Client: The site on this target, a TnsA endonuclease N-terminal domain-containing protein, mixes aromatic and aliphatic side chains with charged ones. How does a nanobody cover the greasy parts while satisfying the polar groups?

The target is: MKKYPRVGRYIIQNKEKYVANLQECEYRSSWELKYMKYLDTHPNVIEWGSENVIIPYYNPAEKKTRRYFVDFYVKVKSTTGEYKKYIVEVKPAVQCKPPRKPKKQTPGYVKKLKSFIMNQAKWKAARKWAEKRGMEFIILTEKELGIPSKKYKKLL

The starting nanobody is: DVQLVESGGGLVQPGGSLRLSCAASGFTSSIKYMGWFRQAPGKEREFIGAIFRSGGSTYYAVSEKGRFTISRDNSKNTLYLQMNSLRPEDTAVYYCAASAFLPPFRDPSLYNYWGQGTLVTVSS

This is the structural model for those sequences.
């Protein structure tokens, strides 16, 4: 998988809502930036943080226990006045499905398959972690964020 | 303020089709997405699907299984639900809803505006 450079630091406007390190709020895609702006400015978002929830998981592709830094923690006040808490992963929809299997196994396919297996392990652990705490783990794709697929862009 | 009015409900035989409409009016500029829910007697309100206001991306509940299609007519501020291959278990009051939140789409407590509902009865 090609590593993308860090694309920028988000300067939080409503610091009272942010429950992680203000100096380390960084986005790696325009999707993360769009969601950060929403979290920061929406009046019903009470608390949020970036990469402040850390969940151990077993990666079967590596046969090792690793740490999963979930993209976001979010607390909202619903329209009925209830507080609801989420942990959130931002991921392209194509990466939520198994990679297409080629006729012959290639190094590129093997890398994609290992990444998919790793993600499934991370997300299984995240669902359990959230359920134990009365929270919900959600995955947001371009569909949930309202981004046309052709506008996907990573800043370099 | 946003007002939502559903129409197109009624009695239909099993295997039939029905198209529901939801006309939106008022200050719709704050709306991020619109959705369809249904509620059968004695059951919780069930998410069917949603469409993002900009770009037209759609998301469906897994249980929908391809029988239902959500679409929009932006020129008329109207949301549609096309329902095919209807079954008696599809009998419910169908609600149009709109939200200024971002996801999750399936949580009814994150929808700011609701229509009054339209009854769909699937019966022989």
């Amino acid at each position: 998988m090609k590593k993308y450079p860090r694309v920028g630091r988000y300067i939080i406007q409503n610091k009272e809502k942010y429950v992680a390190n203000l100096q380390e709020c960084e986005y790696r895609s325009s999707w993360e930036l769009k969601y950060m702006k929403y979290l920061d400015t929406h009046p019903n978002v009470i608390e949020w943080g970036s990469e402040n929830v850390i969940i151990p998981y077993y990666n079967p592709a590596e046969k090792k226990t690793r740490r999963y830094f979930v993209d976001f923690y979010v607390k909202v006040k619903s329209t009925t006045g209830e507080y609801k808490k989420y942990i959130v992963e931002v991921k392209p929809a194509v990466q939520c499905k198994p990679p297409r299997k080629p006729k012959k196994q290639t190094p590129g396919y093997v890398k994609k398959l290992k990444s998919f297996i790793m993600n499934q392990a991370k997300w299984k652990a995240a669902r359990k972690w959230a359920e134990k705490r009365g929270m919900e783990f959600i995955i947001l794709t371009e569909k949930e964020l309202g981004i046309p697929s052709k506008k996907y862009k990573k800043l370099l | 303020d946003v007002q939502l009015v559903e129409s197109g409900g009624g009695l239909v035989q099993p295997g039939g089709s029905l198209r529901l409409s939801c006309a939106a009016s008022g200050f719709t500029s704050s709306i991020k997405y619109m959705g369809w829910f249904r509620q059968a007697p004695g059951k919780e309100r069930e998410f069917i699907g949603a469409i993002f206001r900009s770009g037209g991306s759609t998301y469906y509940a897994v249980s929908e299984k391809g029988r239902f299609t959500i679409s929009r007519d932006n020129s008329k501020n109207t949301l549609y639900l096309q329902m095919n291959s209807l079954r008696p278990e599809d009998t419910a009051v169908y609600y149009c809803a709109a939200s200024a939140f971002l996801p999750p789409f399936r949580d009814p407590s994150l929808y700011n505006y609701w229509g009054q509902g339209t009854l769909v009865t699937v019966s022989s």

Consultant: We can compare each mutant with the template, meaning the best design so far. All structures and outcomes here are model predictions, and experiments might show something different. Numbering is sequential along each chain and follows no antibody scheme.

Client: I only have budget for mutants that improve binding. Does P103L qualify?

Consultant: It does; predicted binding rises sharply. In CDR3, Pro103 lies against the target's Leu140 and Glu144, whereas leucine reaches Val76 and Tyr86 on the target's strands. The backbone of binder Leu102 also gains a hydrogen bond to target Tyr35. Better hydrophobic fit and a freer backbone may both contribute. This becomes the template.

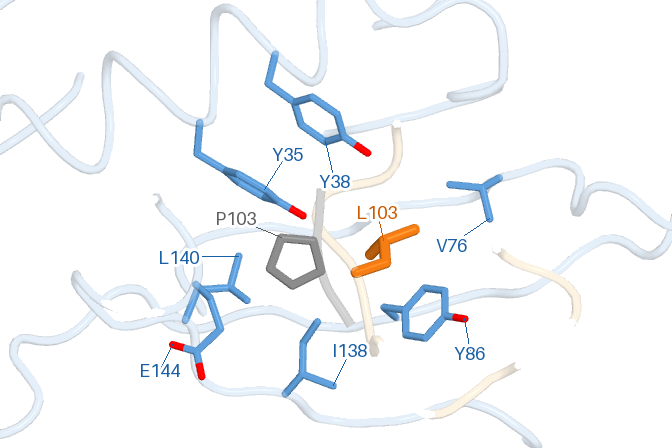
P103L, with the old side chain gray, the new one orange and target residues blue, including Val76, Tyr86, Leu140 and Glu144. Each close-up shows one of several predicted models, with close polar atoms joined by dashes; the description keeps to bonds found in a majority of the models.

Client: What happens to binding if we go with P104N?

Consultant: It is predicted to improve. This CDR3 proline rests on the target's Tyr86 and Ile138; asparagine instead contacts target Glu136 and hydrogen-bonds to it. An amide can donate to a carboxylate, which proline cannot, and that plausibly explains the gain. The template now includes Asn104.

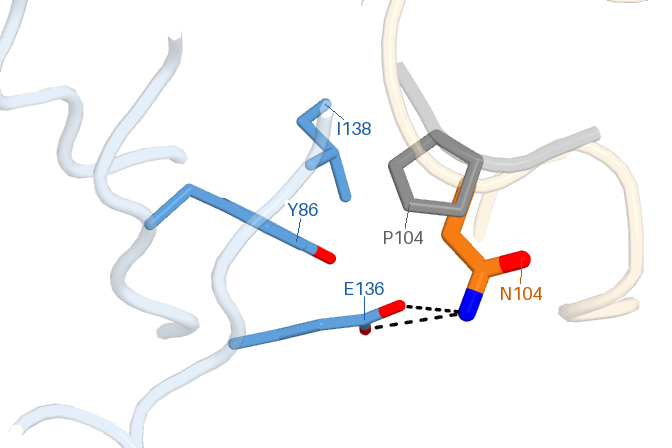
P104N with target Tyr86, Glu136 and Ile138.

Client: Would Y59S be considered an affinity-maturing mutation?

Consultant: No, computed affinity stays about flat. Tyr59 in CDR2 hydrogen-bonds to target Glu144, while serine makes no lasting contact. That bond may be worth little, or a new contact between binder Phe52 and target Lys143 may compensate. The template keeps tyrosine.

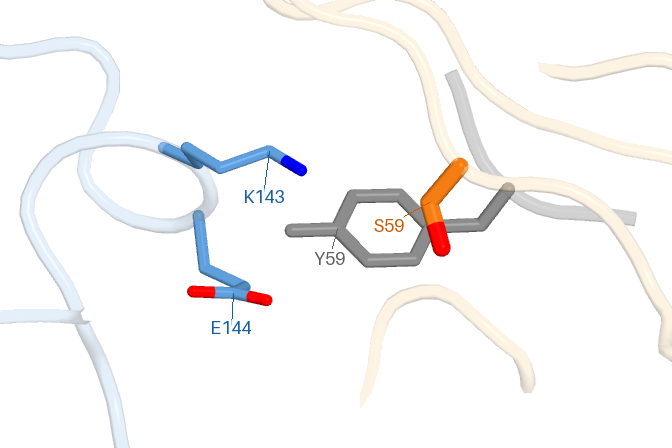
Y59S with target Lys143 and Glu144.

Client: Is L103V likely to hurt the interaction?

Consultant: Yes, the model says it does. Leucine spans the target's Val76, Tyr86 and Ile138 in this template, but valine retains only Tyr86. Being hydrophobic seems insufficient without leucine's reach, so Leu103 stays.

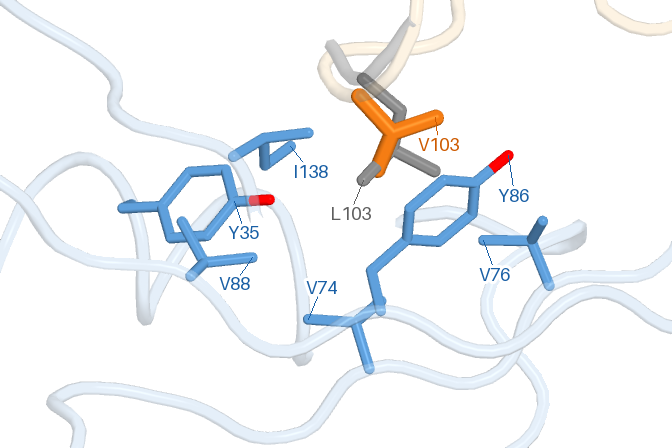
L103V amid target residues including Val76, Tyr86 and Ile138.

Client: Is the effect of D107Q on affinity positive, negative or null?

Consultant: Strongly negative, as predicted by the model. Asp107 in CDR3 forms a salt bridge with target Lys84. Neutral glutamine trades it for hydrogen bonds to the target's Tyr86 and Glu136, apparently a poor substitute for the charge pair. We keep aspartate.

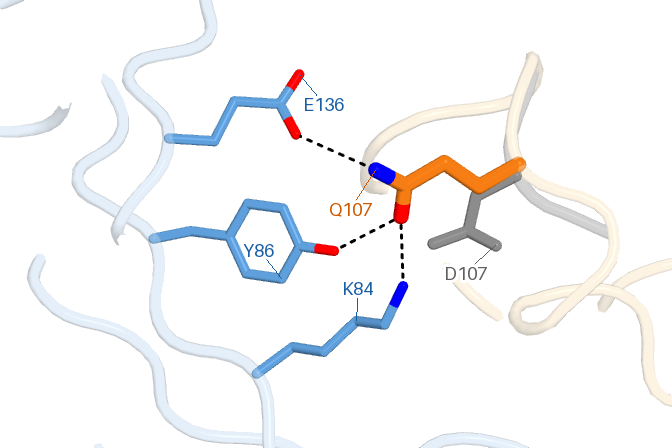
D107Q with target Lys84, Tyr86 and Glu136.

Client: Does S109T earn a place in my budget?

Consultant: It doesn't; expected binding is about level. Either side chain at this CDR3 position hydrogen-bonds to target Lys84, and the backbone bonds to target Thr79 persist. Threonine adds contact with target Thr80 to no evident benefit, so serine remains.

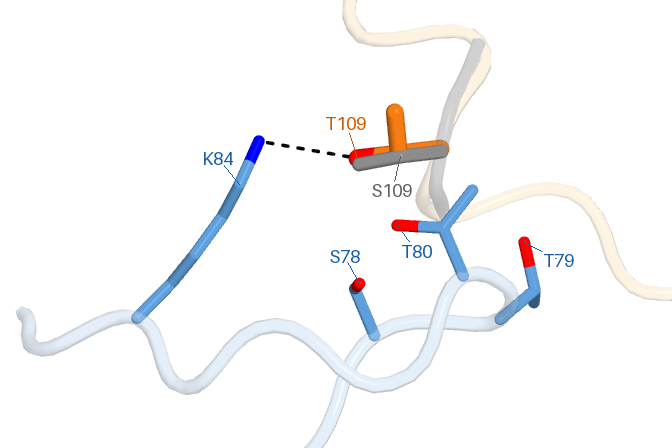
S109T with target Ser78, Thr79, Thr80 and Lys84.

Client: What if we go with Y111L?

Consultant: Predicted binding gets weaker. Both tyrosine and leucine at this CDR3 position only graze target Thr79, so the contacts don't explain the loss. The template is unchanged.

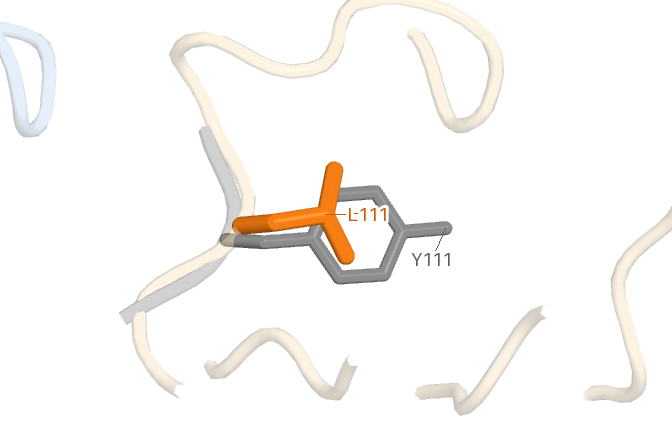
Y111L, with no target residue near enough to be drawn.

Client: Would L102Y mature affinity?

Consultant: No, it severely erodes modelled affinity. Leu102 in CDR3 nestles against the target's helical residues Tyr35, Tyr38 and Glu144, with backbone hydrogen bonds to both tyrosines. The mutant keeps these and reaches target Leu145, but binder Lys32 loses contact with target Tyr38. The ring may be too bulky or its hydroxyl poorly accommodated. Leucine stays.

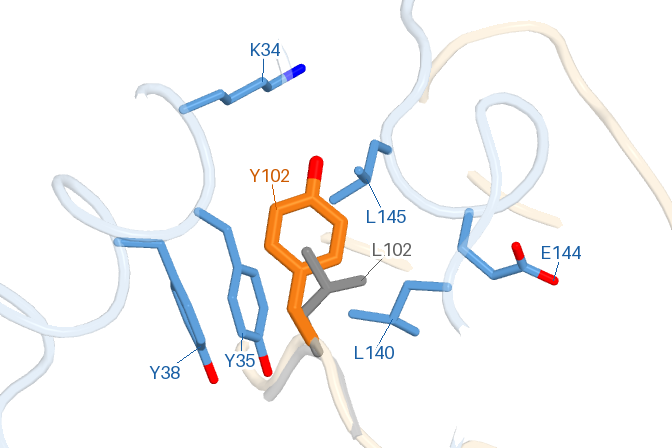
L102Y amid target residues including Tyr35, Tyr38, Glu144 and Leu145.

Client: Should I expect L103P to hurt the interaction?

Consultant: Yes, restoring the starting proline is predicted to weaken it. Of leucine's target partners, Val76 and Ile138 are lost and Tyr86 remains. Binder Leu102 also loses its backbone bond to target Tyr35, suggesting that position 103 helps seat its neighbour. The template keeps Leu103.

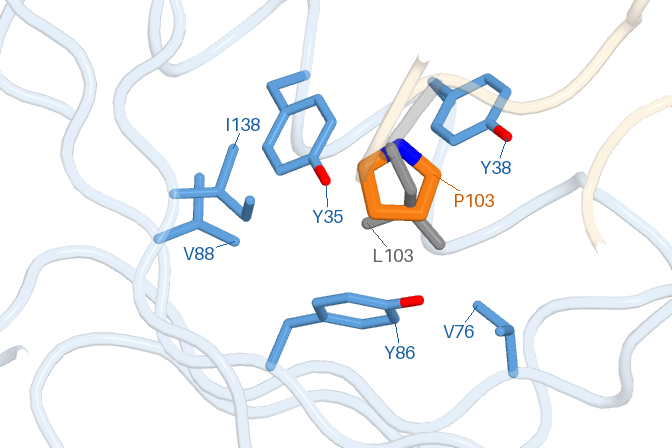
L103P amid target residues including Tyr35, Val76, Tyr86 and Ile138.

Client: Is A100T positive, negative or null for affinity?

Consultant: Positive, by the prediction. Ala100 in CDR3 hydrogen-bonds through its backbone to His42 in a target loop. Threonine preserves that bond and adds one from its hydroxyl to the same histidine, the likely source of the gain. Thr100 joins the template.

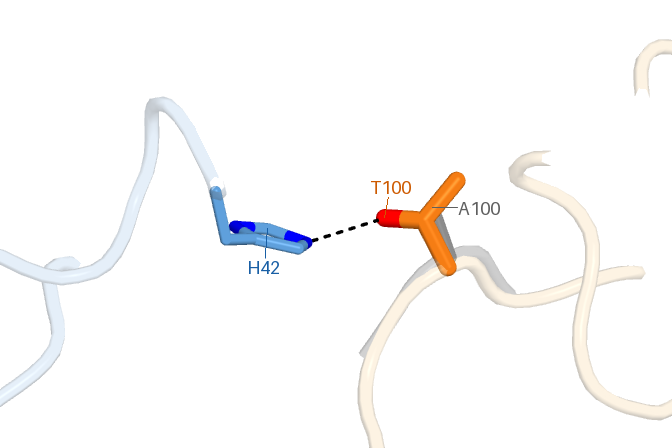
A100T with target His42.

Client: Does L110F qualify as an improvement worth paying for?

Consultant: It doesn't; computed binding goes down. Leu110 in CDR3 touches target Ser78, and phenylalanine extends to the target's Val76, Lys84 and Tyr86 too. However, binder Tyr111 loses its backbone bond to target Thr79, and the binder's Lys32 and Asn104 lose packing contacts. The ring may make room by displacing its neighbours. Leucine stays.

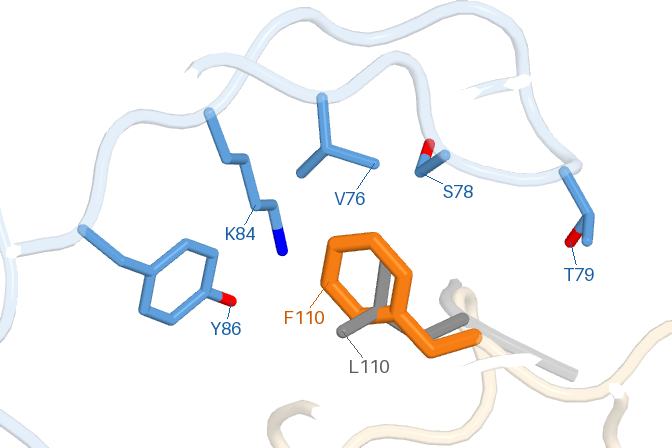
L110F with target Val76, Ser78, Thr79, Lys84 and Tyr86.

Client: What happens to binding with L103Q?

Consultant: It gets much weaker in the model. Leucine sits against the target's Val76 and Tyr86. Glutamine gives up Val76, touches target Tyr86 and Ile138, and hydrogen-bonds to target Tyr35 and Tyr38. Meanwhile, backbone bonds from binder Leu102 to target Tyr35 and from binder Tyr111 to target Thr79 disappear. Burying an amide here probably costs more than its bonds repay, so the template stands.

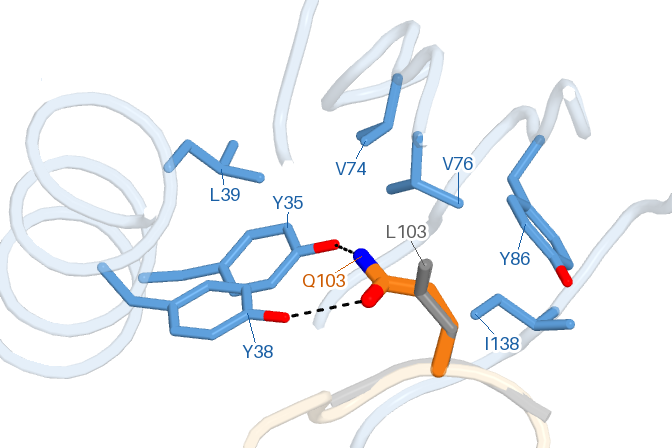
L103Q amid target residues including Tyr35, Tyr38, Val76, Tyr86 and Ile138.

Client: Would T100Y count as affinity-maturing?

Consultant: No, it lowers predicted affinity. Threonine's backbone and side-chain bonds to target His42 both go, and tyrosine merely brushes that histidine and target Tyr38. It seems too large to sit as alanine and threonine do. We keep Thr100.

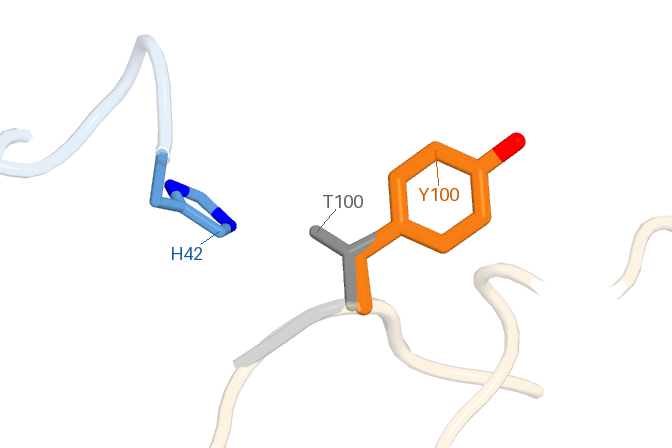
T100Y with target His42.

Client: Is L102I likely to do harm?

Consultant: No, the modelled interaction stays about the same. Isoleucine preserves the packing and backbone bonds with the target's Tyr35 and Tyr38, and adds contact with its Leu140 and Glu144. An aliphatic residue of this size apparently fits where tyrosine struggles, but without a gain the template keeps leucine.

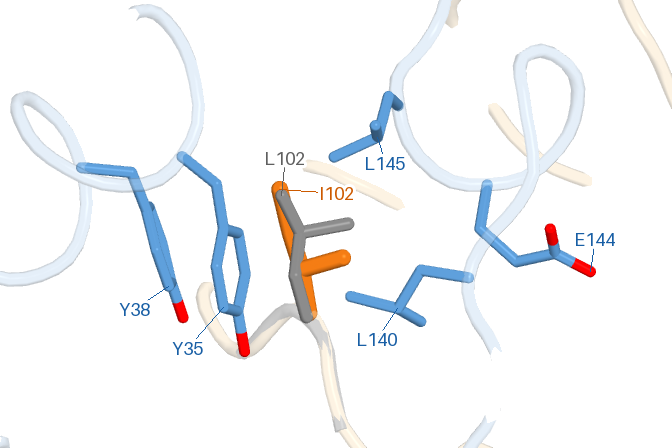
L102I amid target residues including Tyr35, Tyr38, Leu140 and Glu144.

Client: Is the effect of Y59W positive, negative or null?

Consultant: Essentially null, as computed. Tryptophan replaces the hydrogen bond to target Glu144 with packing against that residue and target Lys143. Other contacts shuffle: binder Tyr33 gains a bond to the target's backbone while binder Ser54 loses one. Since serine is also tolerated, position 59 looks permissive. Tyr59 remains.

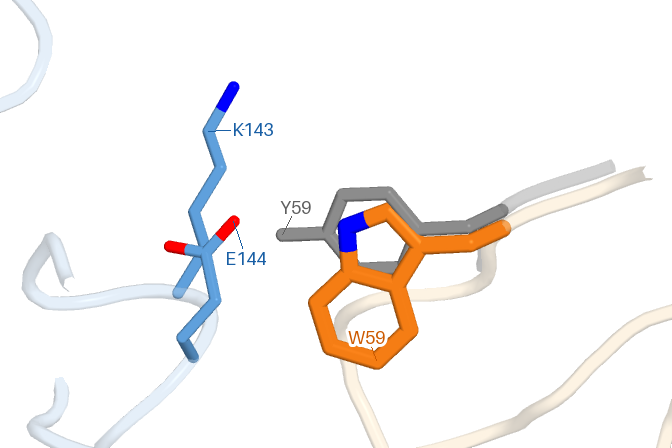
Y59W with target Lys143 and Glu144.

Client: Does F101L make the cut for my budget?

Consultant: It doesn't; expected binding drops. Phe101 in CDR3 covers the target's His42, Asn44 and Val76, and leucine holds only the histidine and asparagine. Binder Ser54 also loses its bond to target Gly146. The broad ring may be needed to bridge the target's loop and strand, so it stays.

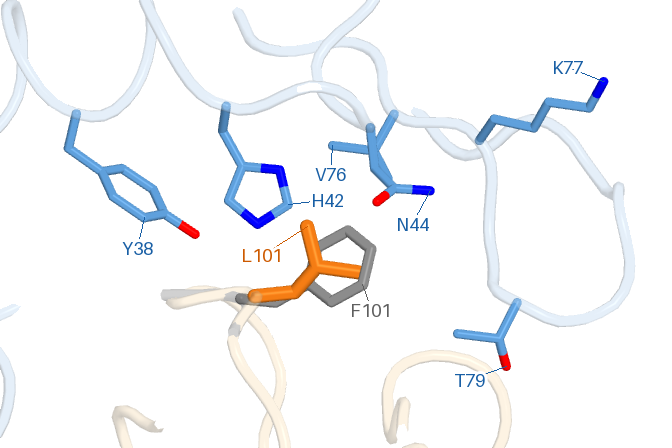
F101L amid target residues including His42, Asn44 and Val76.

Client: What does S54Y do to binding?

Consultant: Nothing much, the model suggests. Ser54 in CDR2 hydrogen-bonds to the backbone of target Gly146, while tyrosine leans on that glycine and target Leu156. It looks like an even trade, and the template keeps serine.

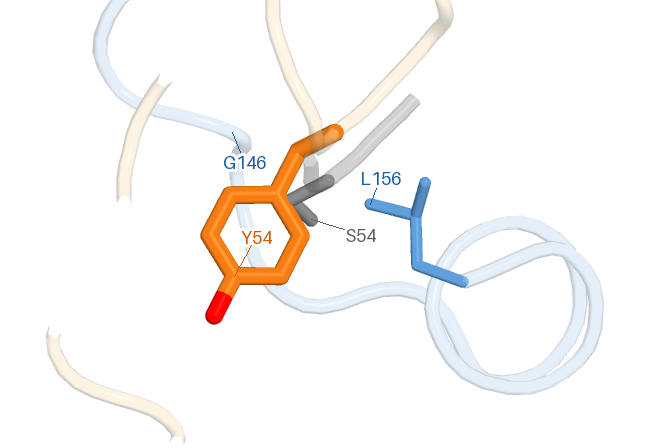
S54Y with target Gly146 and Leu156.

Client: Would F101P be an affinity-maturing mutation?

Consultant: No, predicted affinity falls steeply. Proline retains target His42 but loses both Asn44 and Val76, and the binder's Ser54 and Tyr111 lose hydrogen bonds to the target. It covers less than leucine does here and may also distort the loop. Phe101 stays.

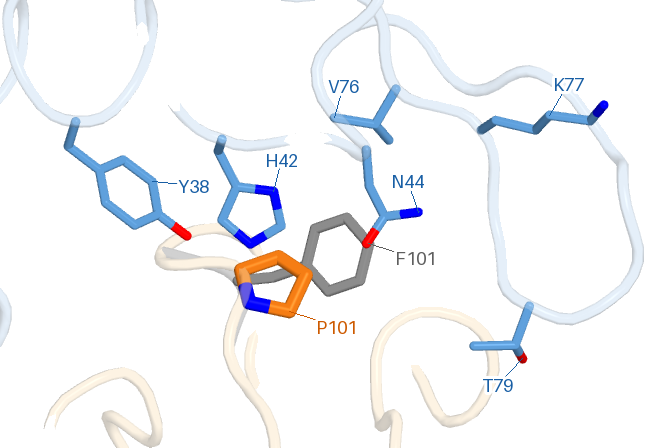
F101P amid target residues including His42, Asn44 and Val76.

Client: Which design comes out best overall?

Consultant: The template carrying A100T, P103L and P104N. Its predicted binding is far better than the starting nanobody's, and its interface is modelled with confidence.

Its sequence is: DVQLVESGGGLVQPGGSLRLSCAASGFTSSIKYMGWFRQAPGKEREFIGAIFRSGGSTYYAVSEKGRFTISRDNSKNTLYLQMNSLRPEDTAVYYCAASTFLLNFRDPSLYNYWGQGTLVTVSS

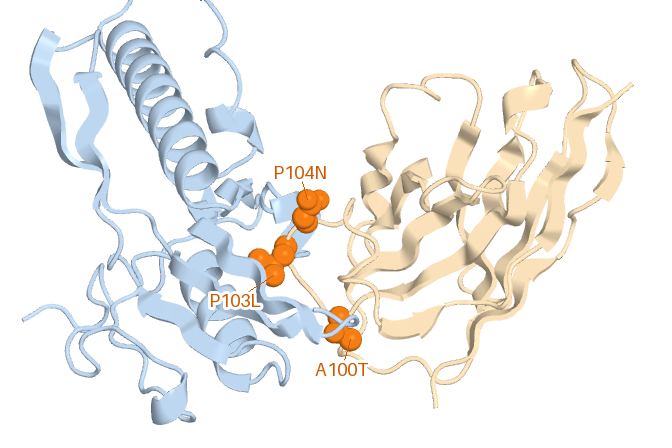
The whole final complex, with the target pale blue, the binder pale orange and side chains that differ from the start as orange spheres.

Client: So what does this target want from a binder?

Consultant: The predictions favor an interface carried by CDR3, with a hydrophobic centre. That means phenylalanine at 101 across the target's His42, Asn44 and Val76, leucine or isoleucine at 102 against its Tyr35 and Tyr38, and leucine at 103 reaching its Val76 and Tyr86. Around that centre they favor matched polar groups: threonine at 100 for target His42, asparagine at 104 for target Glu136, aspartate at 107 for target Lys84, and serine or threonine at 109 beside target Thr79 and Lys84.

They argue against aromatic bulk at binder positions 100, 102 and 110, smaller side chains at 101 and 103, a polar one at 103, losing the charge at 107, and leucine in place of Tyr111. CDR2 positions 54 and 59 tolerate the mutations tried but gain nothing from them. Extra contacts alone are a poor guide to predicted binding, especially when they come at the expense of the loop's backbone hydrogen bonds.